Redesigning a nanobody against a DUF3240 domain-containing protein

The starting design is a 119-residue nanobody (VHH) that sits against a largely helical face of its target, a DUF3240 domain-containing protein from Hyphomicrobiales. All structures and binding outcomes here are computed, and none has been tested by experiment.

Target sequence: MQIVEVFLPLDTGSGIPIEPEIIEGIVGGLADRFGGATAFTRAPADGLWKQGATMQKDRILIIEVMVSELDQGWWKKYRTKLEREFEQDEVLIRVTSCRTI

Starting nanobody: EVQLVESGGGLVQPGGSLRLSCAASGFTFLYSRMSWVRQAPGKGLEWVATIDAGLRDGDYVDSVKGRFTISRDNAKKSLYLQMNSLRAEDTAVYYCAKLQGEYDYIASRGQGTLVTVSS

In silico complex, binder last:
Amino acid sequence: MQIVEVFLPLDTGSGIPIEPEIIEGIVGGLADRFGGATAFTRAPADGLWKQGATMQKDRILIIEVMVSELDQGWWKKYRTKLEREFEQDEVLIRVTSCRTI
Amino acid sequence: EVQLVESGGGLVQPGGSLRLSCAASGFTFLYSRMSWVRQAPGKGLEWVATIDAGLRDGDYVDSVKGRFTISRDNAKKSLYLQMNSLRAEDTAVYYCAKLQGEYDYIASRGQGTLVTVSS
Repeated sequence: MQIVEVFLPLDTGSGIPIEPEIIEGIVGGLADRFGGATAFTRAPADGLWKQGATMQKDRILIIEVMVSELDQGWWKKYRTKLEREFEQDEVLIRVTSCRTI
Repeated sequence: EVQLVESGGGLVQPGGSLRLSCAASGFTFLYSRMSWVRQAPGKGLEWVATIDAGLRDGDYVDSVKGRFTISRDNAKKSLYLQMNSLRAEDTAVYYCAKLQGEYDYIASRGQGTLVTVSS
């Protein structure tokens, strides 16, 4: 089993909020394909720098799916589509090996 | 009940264009991966194009890349196939299909619409 985590900004690279329908479709589509998906928003890590500096917080959506076999070709193509849709140079997809009981 | 109704087929000359439509009902279209498949006379089913849920980019069989464009309208629960530069080998019955599962099993398809490319 593998855990696949997809990290998506909730705003485009140009600062425009992503349409909620796009997010809902992506989560629903992955859930339908892989038999379930978990999505959650992670707060960016808050770094305190010198007093007087304001940290820009990015809203990040993490979509987690479990897969029995990792199709690397499919995930690489899917990442490219996500990069275009979200106007990102790179979308992070993290894969972690796991076992379920 | 899942229903998929294709339309827009017809007779067209080589080099011509045609736009197929598919009206969907009975399932959550927004969450569905959708596909066009076709069956030429006397042949098996051939995958043509797929569009993922939530995304605008499609995947295509090599023989139609650059000529066909798959698209979806989630508000209208409709799937489209724009076919340009049509060739005789594109003659087939075209089916709208709902995919499901990790291996893209065809869960449902419509009755099809006939496209004939002939002089």

Numbering is sequential along each chain and follows no antibody scheme. The binder's CDR1 lies along the target from E21 to R33, CDR2 meets the helix carrying Y78, K81, R84 and E85, and CDR3 reaches target R33 and F34. Each round makes one or more replacements in the incumbent, the best binder design so far.

Round 1 makes D52→L in CDR2, where the aspartate rests against target Y78 and forms a salt bridge with K81. On this prediction, the replacement would make binding about the same, and the starting design stays. Leucine touches both target residues, while binder D57 picks up a salt bridge and a backbone hydrogen bond to K81, which may offset the lost charge pair.

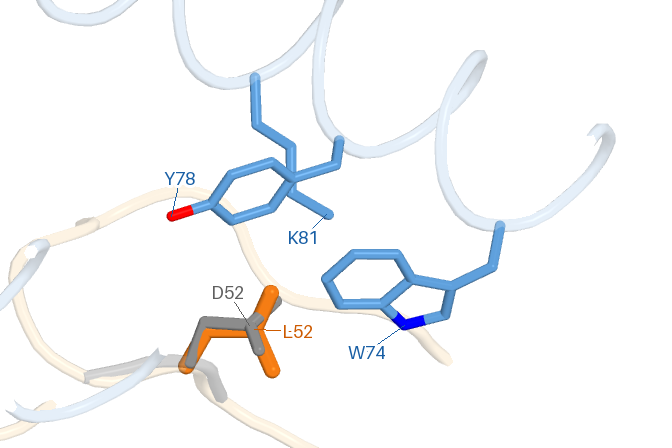
D52→L beside target W74, Y78 and K81, with the old side chain gray, the new one orange and target residues blue. Dashes in these pictures mark polar contacts in a single prediction; some don't hold up in repeat predictions, and the text doesn't count them.

Round 2 combines E102→W and D104→Y in CDR3. E102 makes backbone hydrogen bonds with target R33, touches F34 and hydrogen-bonds to S68, while D104 forms a salt bridge with target R33. The model indicates greatly impaired binding, and the pair is dropped. The variant cannot be placed reliably on the target. Trading two acids for bulky rings plausibly undoes the hold on target R33, though their separate effects are unresolved.

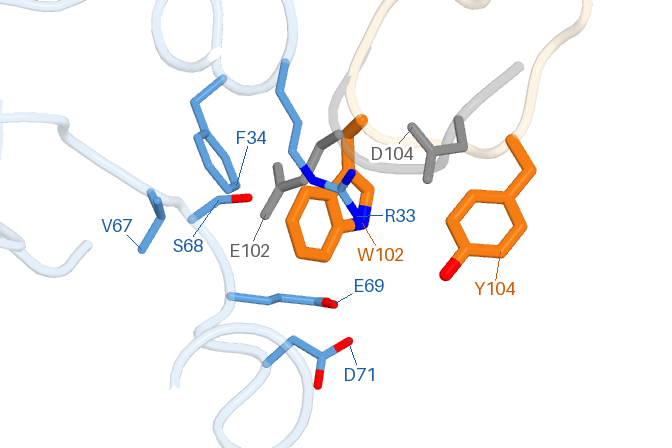
E102→W and D104→Y, with target residues including R33, F34 and S68.

Round 3 makes D57→E in CDR2, where the aspartate touches target K81 and forms a salt bridge with R84. The variant is likely on par with the incumbent as a binder and is not kept. Glutamate preserves these contacts, and binder A53 comes against target G25. The charge pair seems to tolerate an extra methylene group.

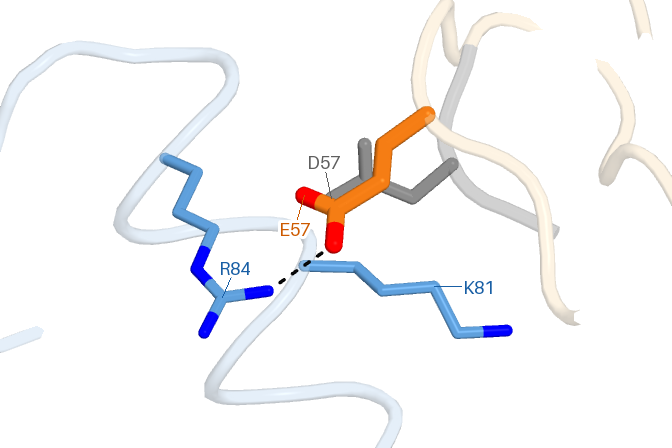
D57→E beside target K81 and R84.

Round 4 makes D104→Y alone, replacing the acid that pairs with target R33. In predicted binding, this variant is impaired, so D104 stays. Tyrosine finds no lasting contact with the target, although binder A53 gains packing against target G25, and binder N74 against target E21. The lost salt bridge is the likely cost, since a neutral ring cannot balance arginine's charge.

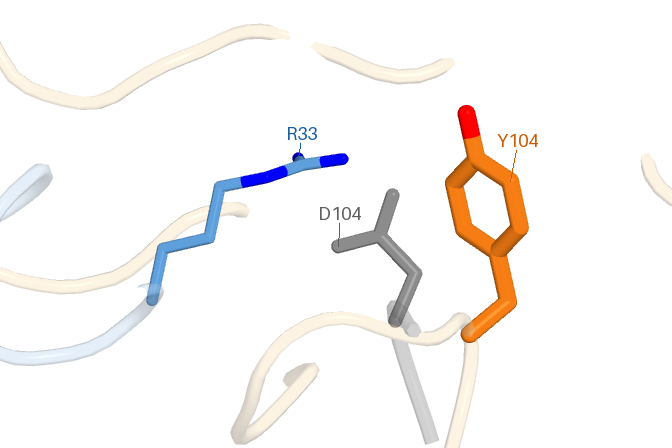
D104→Y beside target R33.

Round 5 makes L30→F in CDR1, where leucine lies against target E21, E24 and G25. On this prediction, phenylalanine would make binding weaker, and it is discarded. It touches the same three residues, so the contacts alone do not explain the loss. A rigid ring may fit this helix surface less comfortably.

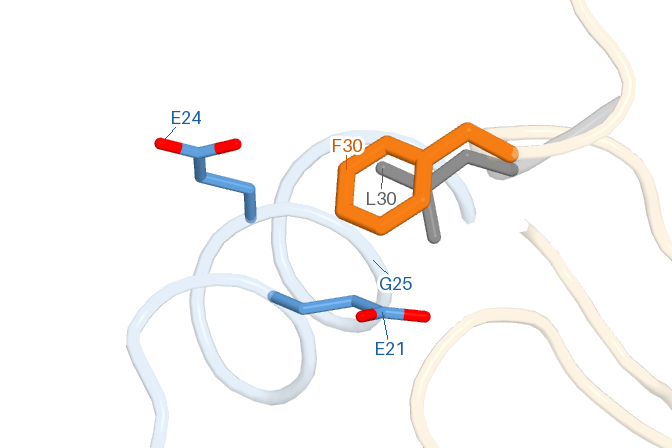
L30→F beside target E21, E24 and G25.

Round 6 makes R56→N in CDR2, where arginine forms a salt bridge with target E85. The model gives essentially unaltered binding, and the incumbent stands. Hydrogen bonds to E85, one involving backbone, replace the salt bridge in what appears to be an even trade. Elsewhere, binder R33 now lies near target K81, another positive charge.

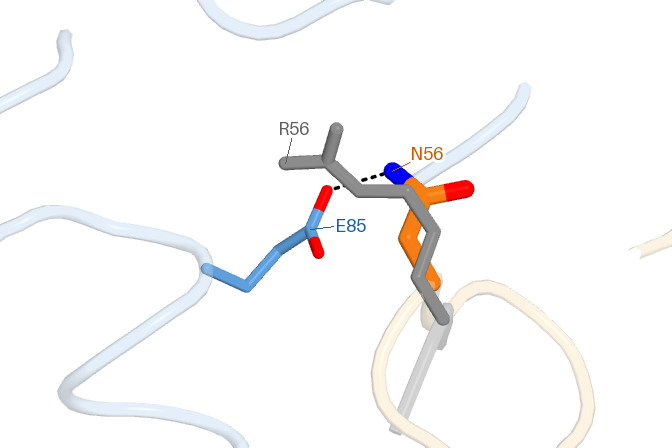
R56→N beside target E85.

Round 7 makes R56→S, again replacing the arginine paired with target E85. The variant is predicted to be a better binder and becomes the incumbent. Serine makes the same kinds of hydrogen bond to E85 as asparagine, and binder R33 again approaches target K81. Those contacts therefore cannot explain the gain by themselves. Perhaps the smaller side chain forms the bonds with less strain.

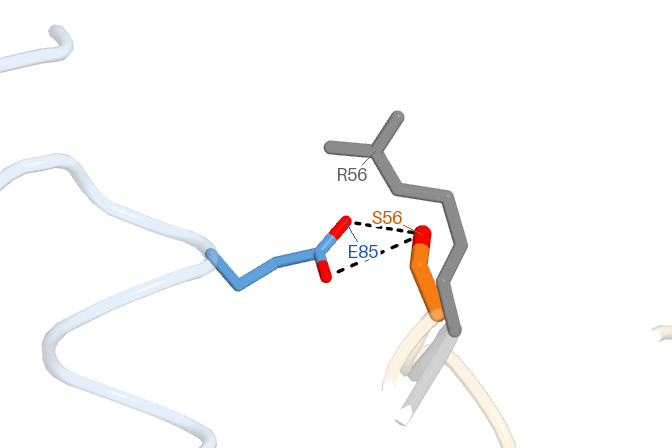
R56→S beside target E85.

Round 8 combines Y31→T and D52→Y. In the incumbent, Y31 hydrogen-bonds to target E24 and lies against E24 and G28, while D52 touches target Y78 and pairs with K81. Predicted binding is severely impaired, and neither replacement is kept. No dependable bound arrangement emerges, so there are no new contacts to show whether one replacement or the combination is responsible.

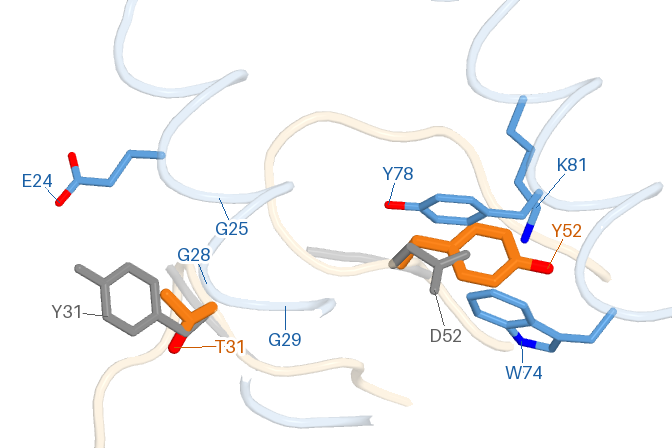
Y31→T and D52→Y laid onto the earlier design's pose, with target residues including E24, G28, W74, Y78 and K81.

Round 9 combines R33→A and D52→Y. Binder R33 lies close to two like charges, the target's own R33 and K81, and D52 still meets target Y78 and K81. On this prediction, the pair would make binding stronger, and both join S56 in the incumbent. A33 has no persistent target contact, while Y52 hydrogen-bonds to target W74 and rests against W74 and K81. Removing the arginine may relieve repulsion and leave room for the tyrosine, which would fit the different result in round 8. Neither replacement is tested alone, however, so the credit belongs to the pair.

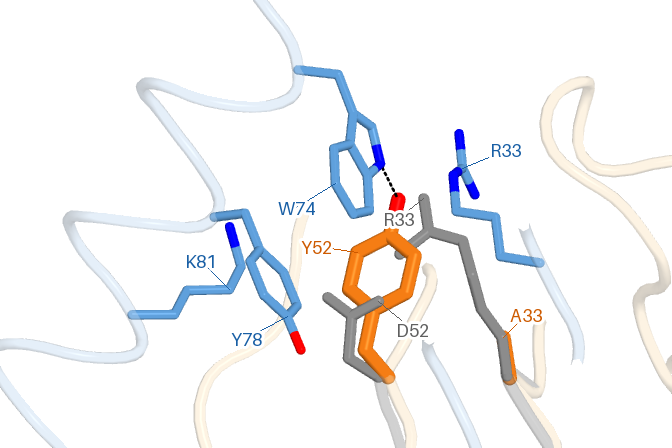
R33→A and D52→Y in the binder, with target R33, W74, Y78 and K81.

Round 10 makes D57→E in the new incumbent, where D57 touches target K81 and pairs with R84. The model shows binding little altered, so aspartate remains. Glutamate keeps the R84 salt bridge, but neither it nor binder Y52 now lies against K81. The preserved charge pair may matter more than that packing.

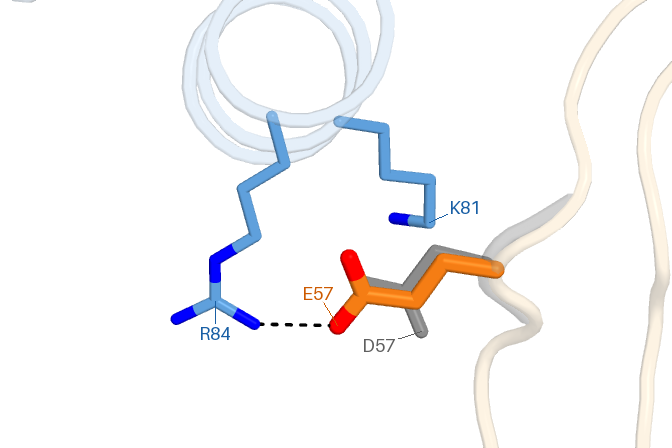
D57→E with target K81 and R84.

Round 11 makes A107→V in CDR3, at a position with no consistent target contact. The variant is expected to bind about as well as the incumbent and is set aside. Valine does not engage the target either, which probably explains why its extra bulk matters so little.

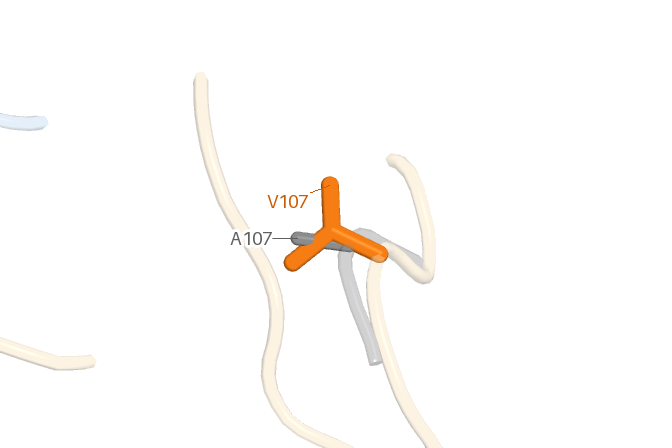
A107→V, with no target residue close enough to be drawn.

Round 12 makes Y31→F, removing the hydroxyl from a tyrosine that hydrogen-bonds to target E24 and touches E24 and G28. Modelled binding is effectively unchanged, and tyrosine stays. Phenylalanine retains only the G28 contact, and binder L30 also loses touch with E24. These E24 contacts appear to contribute little.

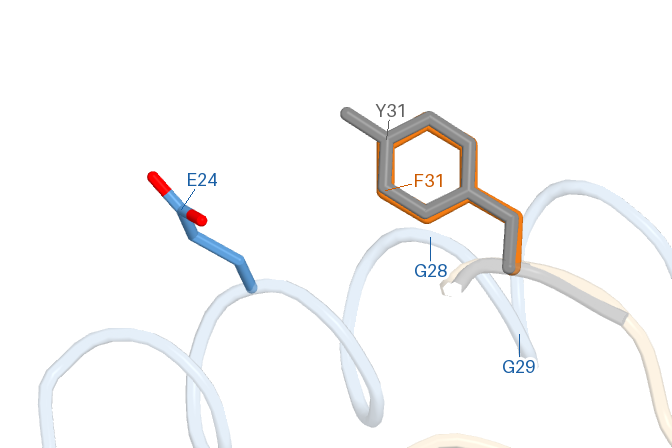
Y31→F beside target E24, G28 and G29.

Round 13 makes Y105→D in CDR3, where the tyrosine has no stable contact with the target. On this prediction, the replacement would strengthen binding, and D105 is carried forward. Aspartate has no stable contact either, so the contacts leave the gain unexplained. An effect on loop shape or on the binder's overall charge is possible.

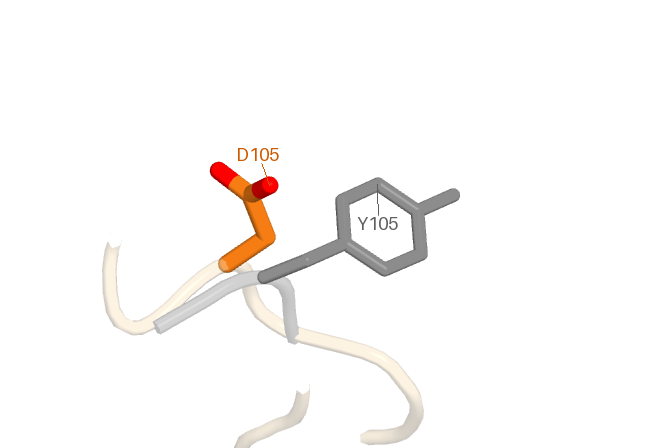
Y105→D, with no target residue near enough to be shown.

Round 14 makes D57→E with D105 in place, where D57 lies against target R84 and forms a salt bridge with it. The model reports much the same binding, and the incumbent is retained. Glutamate keeps the bridge and touches target K81, while binder Y52 loses its K81 contact. Across three backgrounds, either acid seems to serve R84 about equally well.

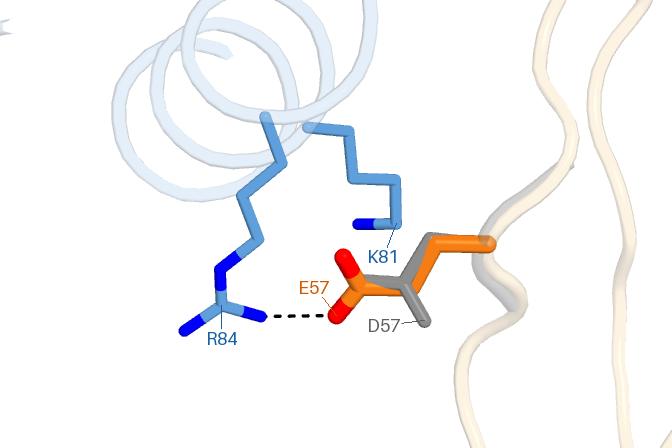
D57→E next to target K81 and R84.

Round 15 combines Y31→K and Y52→F. Y31 touches target E24 and G28, and Y52 touches target W74 and K81, with hydrogen bonds to E24 and W74 respectively. The variant is predicted to be a poorer binder than the incumbent, so both tyrosines stay. K31 touches only G28, and F52 keeps its packing without the hydrogen bond. Target K81 gains a salt bridge to binder D57 and a backbone hydrogen bond to binder G58, and binder N74 settles against target E21. Since round 12 gives up the E24 bond harmlessly, the lost W74 bond or the introduced lysine is the likelier cause, but the two cannot be separated.

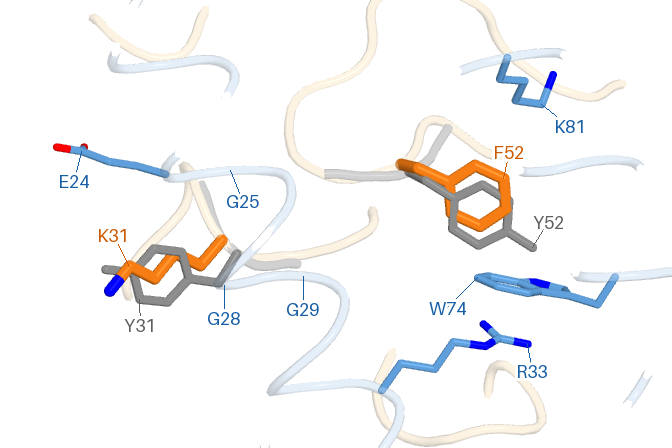
Y31→K and Y52→F, with target residues including E24, G28, W74 and K81.

Round 16 combines L55→Y in CDR2 and Y103→L in CDR3. L55 nestles among target I26, Y78, K81 and E85, whereas Y103 only grazes target R33. The model points to greatly impaired binding, and the pair is rejected. The variant has no trustworthy position on the target. Tyrosine may be too large for the space that leucine fills, although a contribution from Y103→L cannot be excluded.

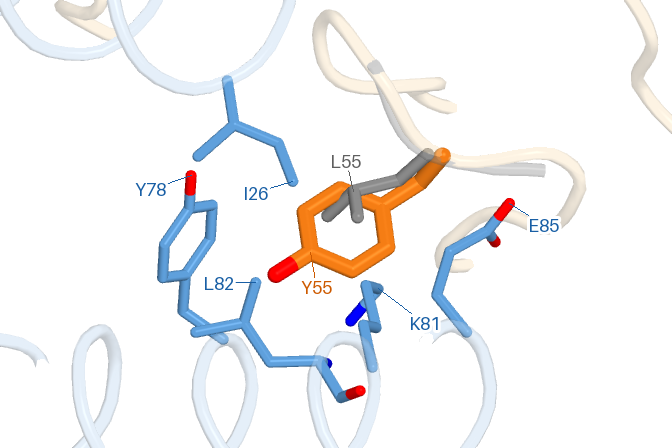
L55→Y laid onto the earlier design's pose, with target I26, Y78, K81, L82 and E85.

Round 17 combines Y31→T and L99→I. Y31 hydrogen-bonds to target E24 and touches E24 and G28, while L99 in CDR3 just brushes target D32. In computed binding, the variant is about unchanged, and it is not adopted. T31 keeps the G28 contact, I99 remains at the edge of D32, and binder Y52 gains contact with target Y78. Threonine is tolerated here, which suggests that the loss in round 8 depends on the residues accompanying it.

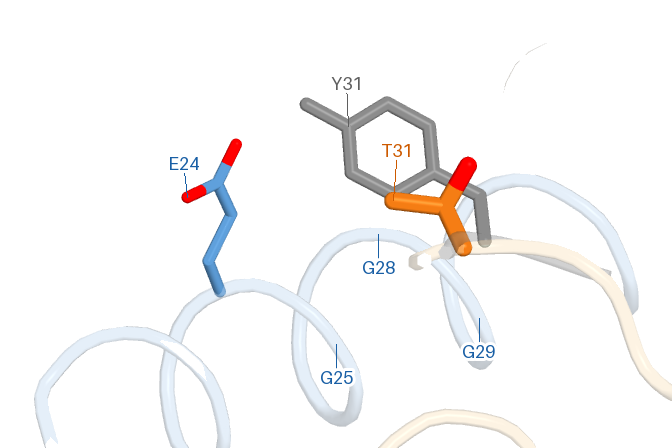
Y31→T beside target E24, G25, G28 and G29.

The best design overall is the incumbent from round 13, carrying R33→A, D52→Y, R56→S and Y105→D. It is predicted to bind far better than the starting design, and its interface is modelled with confidence.

Final nanobody: EVQLVESGGGLVQPGGSLRLSCAASGFTFLYSAMSWVRQAPGKGLEWVATIYAGLSDGDYVDSVKGRFTISRDNAKKSLYLQMNSLRAEDTAVYYCAKLQGEYDDIASRGQGTLVTVSS

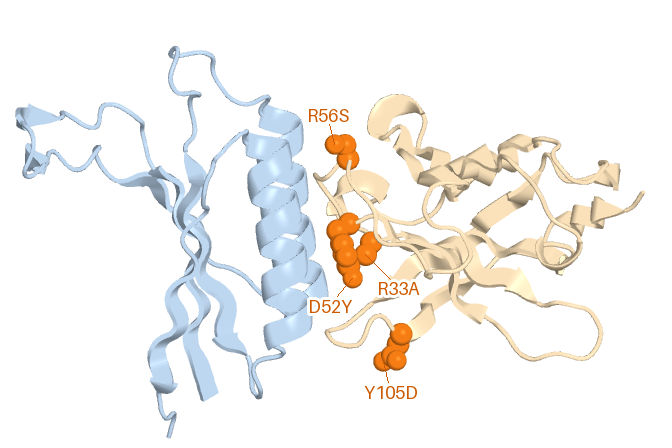
The whole final complex, with the target pale blue, the binder pale orange and the side chains that differ from the start as orange spheres.

Against this target, the predictions favor a CDR2 that combines close packing with polar partners for a charged helix. They favor keeping leucine at binder position 55, among target I26, Y78, K81 and E85, and placing a small serine at 56 to hydrogen-bond with target E85. Tyrosine at 52, reaching target W74, is favored together with alanine at binder position 33. Either acid at 57 pairs with target R84. Binder D59 pairs with target K81 and framework N74 hydrogen-bonds to target E21, though neither is varied.

In CDR1, the predictions prefer leucine to phenylalanine at 30, while position 31 can meet target G28 with tyrosine, phenylalanine or, in one setting, threonine. In CDR3, they favor keeping E102 and D104 against target R33, with aspartate at 105 despite its lack of steady contact. They argue against trading the acid at 104 for tyrosine and, less certainly because the evidence comes from paired replacements, against large rings at 55 or 102 and against lysine at 31 together with phenylalanine at 52. They also disfavor combining threonine at 31 with tyrosine at 52 in a binder that still carries R33.